Editing a minibinder against ribosomal protein bS20

The binder covers an arginine-rich surface of the bacterial small ribosomal subunit protein bS20, made up of helices and a short loop. Every structure and outcome here is predicted, with no binding measurements behind it.

The target sequence is: MPNHKSAIKRVRQNEKRRDNNRSNRSRLRTSIKKLRAALAGSNSAEESVTLLPETVSTIDKAVQKGVLHRNAAARYKSRLTTRVNQATAK

The starting binder, 87 residues long, is: SEYAKVVGILDAVANIIHKNDREEILRALKARIERYKGSKDEAVRRAYEVIKMAYRMLEKGVEEEDVEDEVNSVIQDYWELVQEEAQ

The binder meets the target with helices 1 and 4. All edits are in the binder, and each design is built on and compared with the incumbent, the best design so far.

We begin in helix 1 with A14L/N15Y. Ala14 rests against target Arg75, and Asn15 only grazes it. Predicted affinity is lower. The larger side chains add no contacts of their own, while binder Asn72 loses its hydrogen bond to Arg75, so the bulk may disturb that arginine.

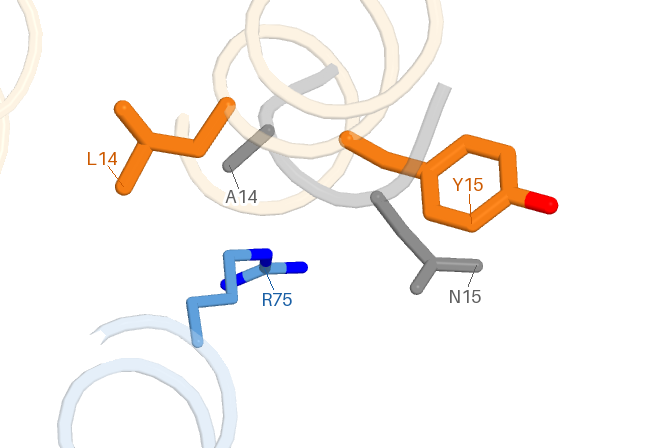
A14L/N15Y beside target Arg75, with old side chains gray, new ones orange and target residues blue. Only one of the repeated predictions is pictured each time, with dashes for its possible hydrogen bonds; only those that persist from model to model count as bonds in the text.

A14D/D69P replaces the same alanine along with Asp69, which forms a salt bridge with target Arg36. This is computed to be strongly unfavorable, and no reliable binding mode emerges. Proline removes the charge and probably distorts helix 4, though Asp14 may share the blame.

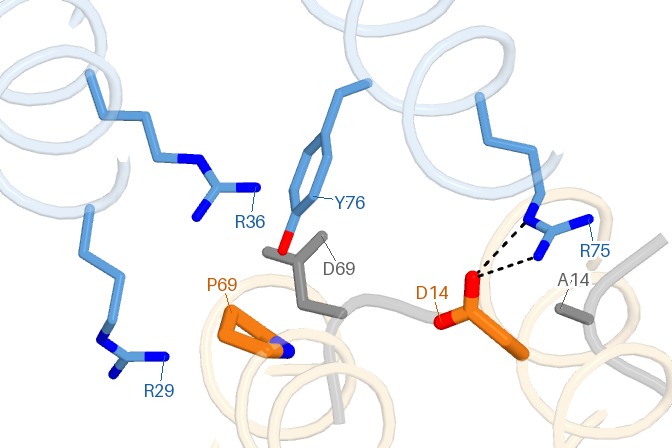
A14D/D69P with target Arg29, Arg36, Arg75 and Tyr76.

E68I/D69N/E80K changes helix 4 acids that pair with target Arg79, Arg36 and Arg25, respectively. The design is predicted to bind much worse and cannot be placed on the target with confidence. Trading acids for neutral or positive side chains likely spoils the match to this basic surface.

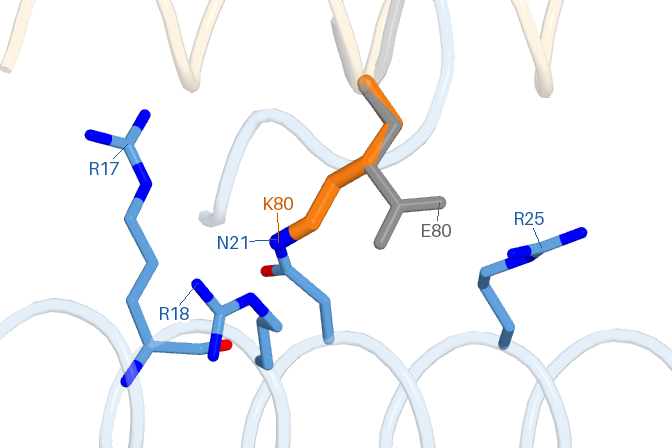
E80K, laid onto the earlier pose, with target Arg17, Arg18, Asn21 and Arg25.

In D11K/N15M, the outgoing Asp11 hydrogen-bonds to target Asn71 and pairs with Arg75, which Asn15 brushes. The edits are expected to reduce affinity. The binder adopts a different pose in which neither new residue keeps a stable contact, plausibly because Arg75 repels the lysine.

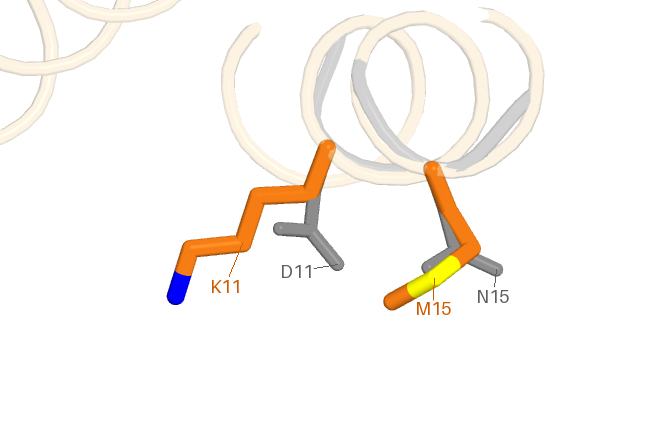
D11K/N15M, with the old binder laid onto the new pose and no target residue near enough to draw.

E65K alters a helix 4 glutamate that bridges target Arg36 and Arg83 and leans on Arg79. It is predicted to destabilize the complex. Lys65 still touches Arg79, but the salt bridges are gone and its charge sits near Arg83, so attraction has probably become repulsion.

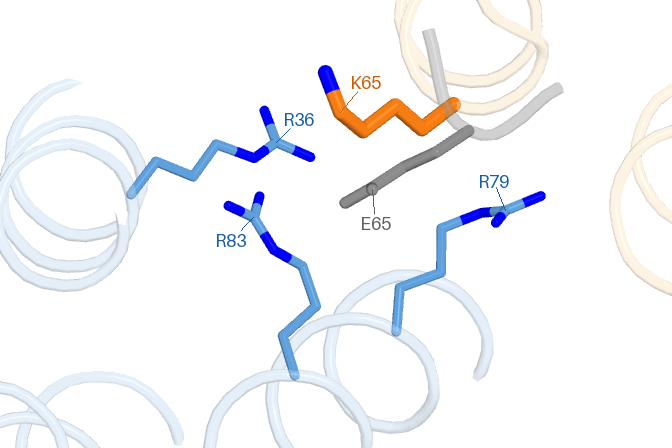
E65K with target Arg36, Arg79 and Arg83.

D11H/E68D/W79S spans both helices. On the target, Asp11 holds Asn71 and Arg75, Glu68 contacts Arg75 and Arg79, and Trp79 lies along the loop from Gly66 to His69. The design is predicted to bind worse. Asp68 retains the Arg79 salt bridge, but His11 and Ser79 reach only target His69. Lost charge pairing and lost loop coverage could each contribute.

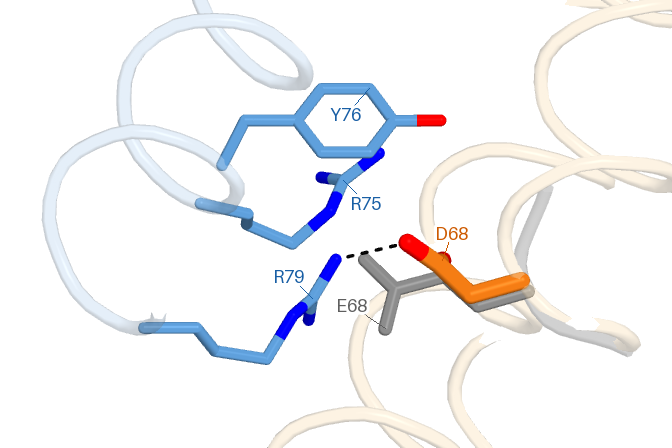
E68D, with the old binder laid onto the new pose, beside target Arg75, Tyr76 and Arg79.

D11E/S73D edits Asp11, the partner of target Asn71 and Arg75, and Ser73, which skims target Tyr76 from helix 4. Predicted affinity is higher, and this becomes the incumbent. Glu11 preserves the aspartate's interactions, and Asp73 gains a salt bridge to target Arg25. That added pairing is a likely reason, although neither edit is tested alone.

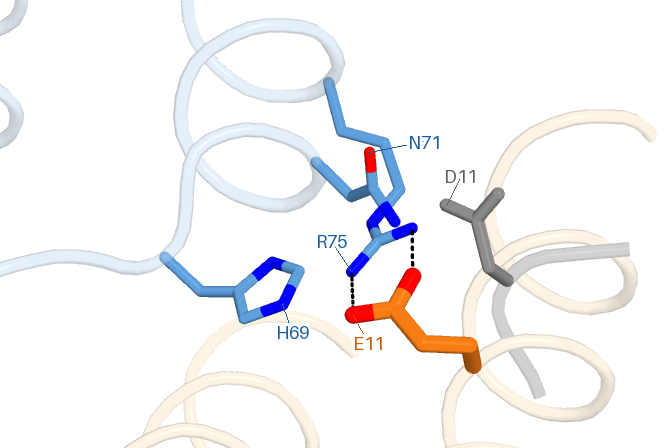
D11E with target His69, Asn71 and Arg75.

A14E/N15S/N72Q surrounds target Arg75. Ala14 lies against it, Asn15 and Asn72 hydrogen-bond to it, and Asn72 also touches target Ala72. The combination is expected to reduce affinity sharply. Glu14 pairs with Arg75, but Ser15 and Gln72 lack the hydrogen bonds, and binder Glu11 and Glu68 lose their salt bridges to it. The new pairing seems to come at the cost of a whole network.

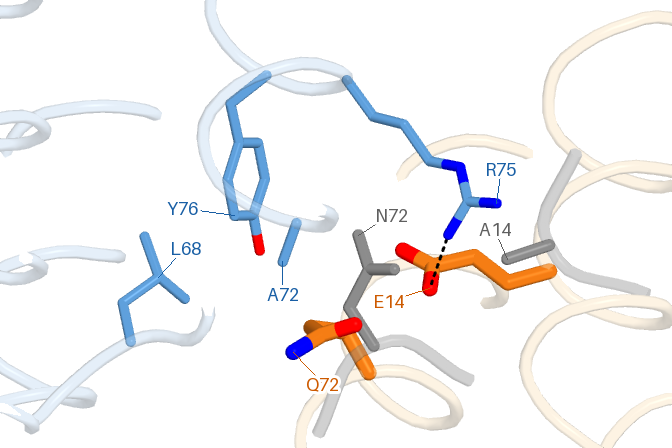
A14E and N72Q with target Leu68, Ala72, Arg75 and Tyr76.

H18Y changes a helix 1 histidine that sits against target Arg75 and Arg79. It is predicted to stabilize the complex and is carried forward. Tyr18 keeps that packing and adds a hydrogen bond to target Ser78 and a backbone hydrogen bond with Arg79. The larger aromatic ring probably suits the arginines' flat, charged ends.

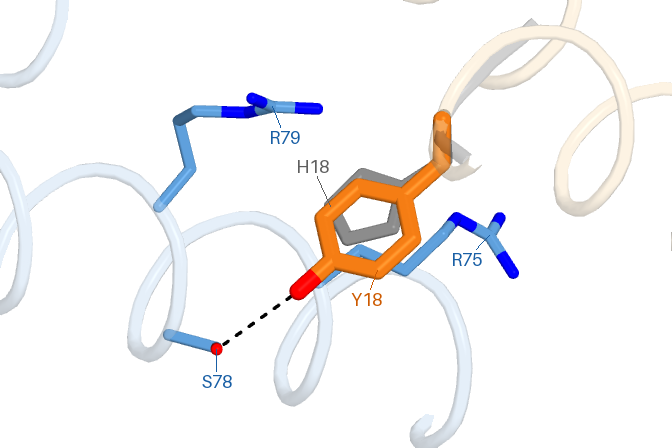
H18Y with target Arg75, Ser78 and Arg79.

E11W/D77W replaces Glu11, now touching target His69, Asn71 and Arg75, and helix 4's Asp77, which pairs with target Arg25. Predicted affinity is far lower. Trp11 lies against Asn71 and Arg75, while Trp77 finds no lasting partner. Aromatic bulk apparently cannot stand in for charge at this pair of positions.

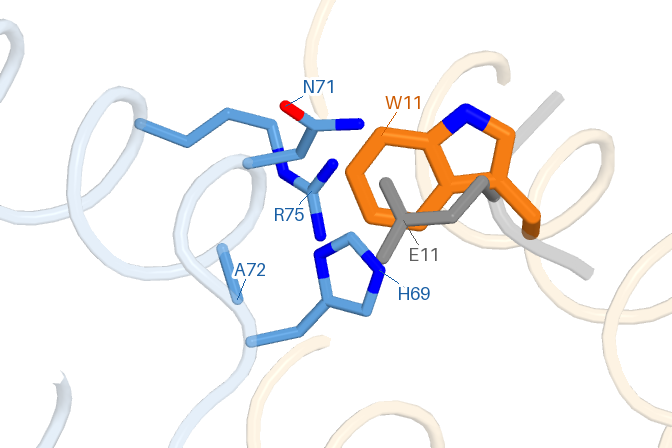
E11W with target His69, Asn71, Ala72 and Arg75.

Y18F/E49R/W79Y involves Tyr18, at target Arg75, Ser78 and Arg79; Glu49, in helix 3 with no steady contact; and Trp79, on target His69. The set is computed to be favorable and becomes the incumbent. Phe18 gives up only the Ser78 hydrogen bond, Tyr79 stays on His69, and Arg49 remains unengaged. Elsewhere, binder Asn15 regains its hydrogen bond to Arg75 and Asp77 pairs with target Arg22. The contacts do not reveal which edit helps.

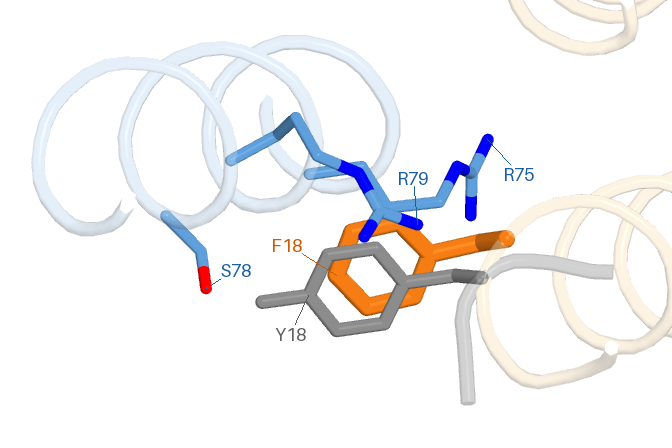
Y18F with target Arg75, Ser78 and Arg79.

Next is E11G/D69Y/Q76E. On the target, Glu11 engages Asn71 and Arg75, Asp69 contacts Arg29, Arg36 and Tyr76, and Gln76 hydrogen-bonds to the backbone of Gly66 and His69. This is expected to reduce affinity. Gly11 loses touch, Tyr69 packs against target Arg29, Ile32 and Tyr76 without a salt bridge, and Glu76 holds His69 but releases Gly66. The added packing seemingly fails to repay the lost polar contacts.

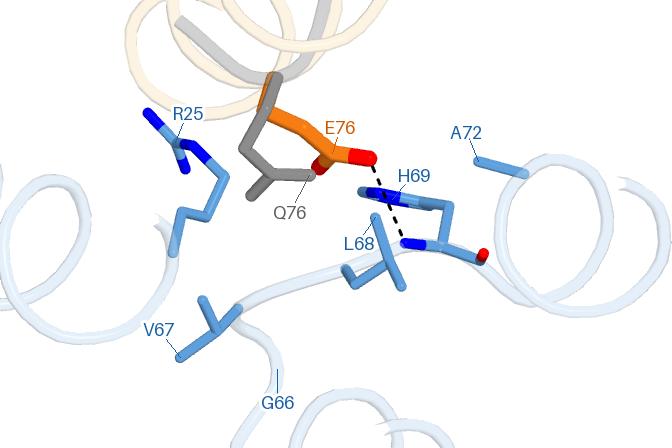
Q76E with target Arg25, Gly66, Val67, Leu68, His69 and Ala72.

D77Q edits the aspartate that pairs with target Arg22 and Arg25. The design is predicted to bind worse. Gln77 makes no persistent contact, which suggests that polarity without charge is not enough here.

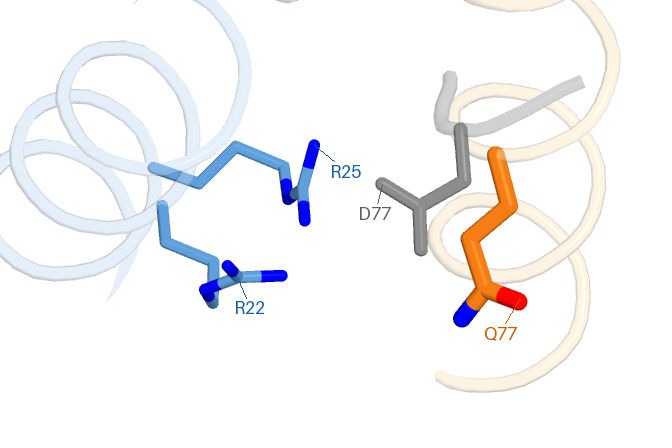
D77Q with target Arg22 and Arg25.

In N72H/E84N, Asn72 starts out hydrogen-bonded to target Arg75 and Tyr76, and Glu84, late in helix 4, touches target Asn14 and pairs with Arg18. The edits are computed to be unfavorable. His72 keeps the hydrogen bonds and adds packing, whereas Asn84 merely grazes target Arg17. The missing salt bridge may be responsible, but the histidine cannot be ruled out.

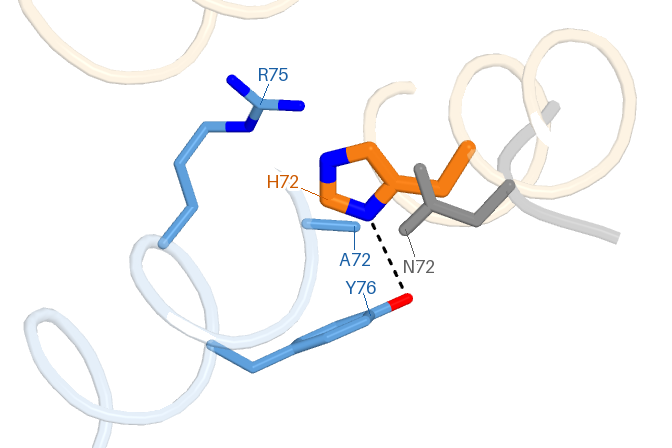
N72H with target Ala72, Arg75 and Tyr76.

E65K returns on the current incumbent, where Glu65 still bridges target Arg36 and Arg83. It is predicted to destabilize the complex severely. Lys65 only rests against Arg36. The lost salt bridges again offer a likely reason, though the contacts do not explain the larger penalty.

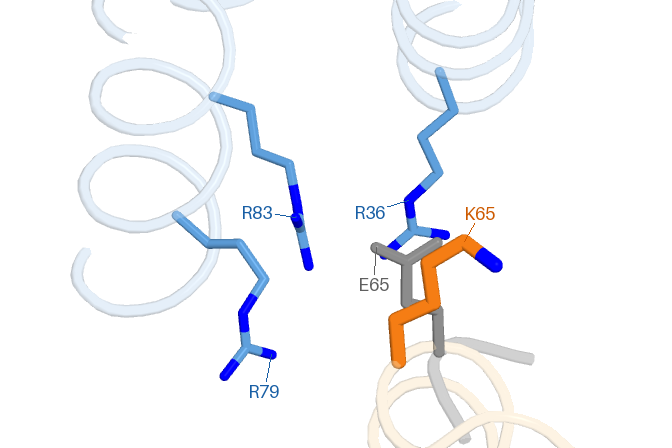
E65K with target Arg36, Arg79 and Arg83.

F18L replaces the ring lying against target Arg75 and Arg79. Predicted affinity is lower. Leu18 touches the same arginines but loses the backbone hydrogen bond with Arg79, and a branched side chain probably fits them less well than a flat one.

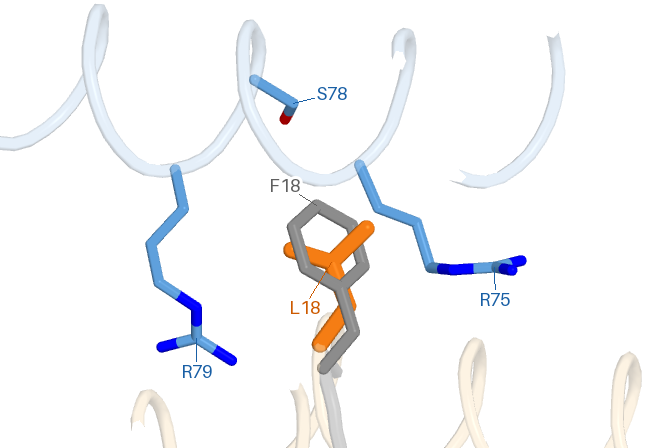
F18L with target Arg75, Ser78 and Arg79.

F18M puts a flexible side chain in place of that same ring between the arginines. It is computed to be unfavorable. Met18 contacts only target Arg75, reinforcing the inference that this position needs aromatic character as well as hydrophobicity.

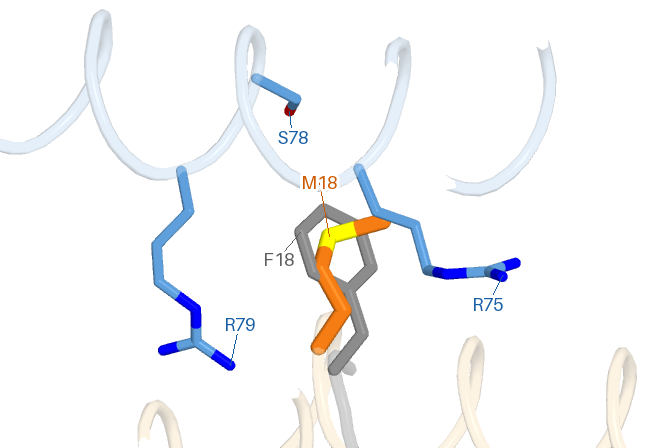
F18M with target Arg75, Ser78 and Arg79.

N15Q/Y79H/E84H changes Asn15, hydrogen-bonded to target Arg75; Tyr79, on target His69; and Glu84, paired with target Arg18. The design is predicted to bind worse. His79 stays on the loop, but Gln15 and His84 only skim target Arg75 and Arg17, respectively, so the lost hydrogen bond and salt bridge are plausible causes.

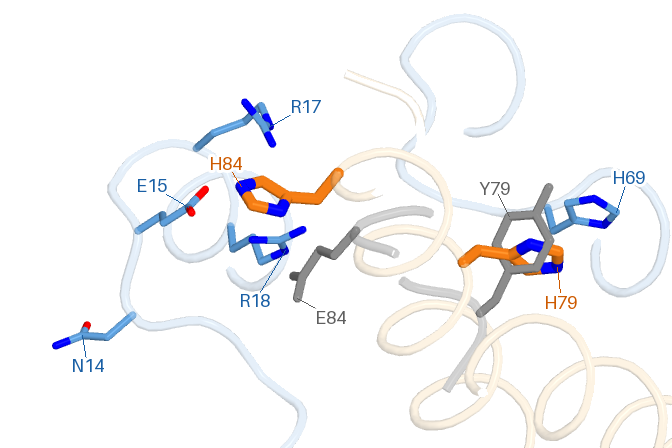
Y79H and E84H with target Asn14, Glu15, Arg17, Arg18 and His69.

The best design overall is therefore the incumbent left by Y18F/E49R/W79Y, which differs from the start by D11E/H18F/E49R/S73D/W79Y. Its interface is modelled with confidence, and it is predicted to bind far better than the starting design.

Its sequence is: SEYAKVVGILEAVANIIFKNDREEILRALKARIERYKGSKDEAVRRAYRVIKMAYRMLEKGVEEEDVEDEVNDVIQDYYELVQEEAQ

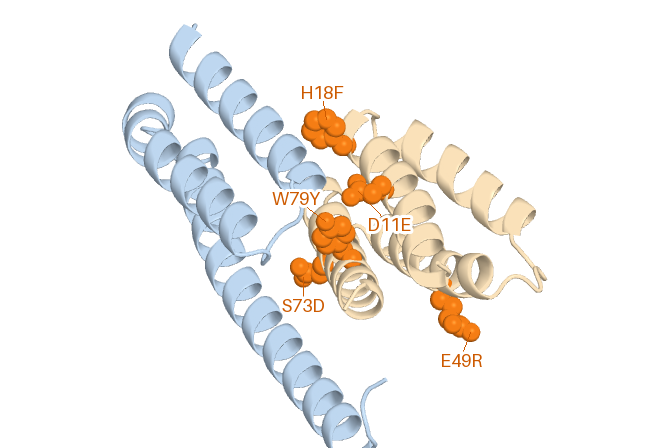
The final complex, with the target pale blue, the binder pale orange and side chains that differ from the start as orange spheres.

Above all, the predictions favor an acidic helix 4 that matches the target's arginines. Binder Glu65 pairs with Arg36 and Arg83, Asp69 with Arg36, Glu70 with Arg29, Asp73 with Arg25 and Arg29, Asp77 with Arg22 and Arg25, Glu80 with Arg25, and Glu84 with Arg18. Single edits support the acids at 65 and 77, while the case for the others rests on combined edits or contacts alone.

Around target Arg75, the predictions favor binder acids at 11 and 68, asparagines at 15 and 72, a small residue at 14, and phenylalanine or tyrosine at 18, where the ring also meets target Arg79. Along the target loop, the best design uses Gln76 for backbone hydrogen bonds and an aromatic residue at 79 against His69. The predictions argue against neutralizing or reversing the interface acids, putting proline in helix 4, swapping the ring at 18 for a nonaromatic side chain, or adding a contact that displaces an established network.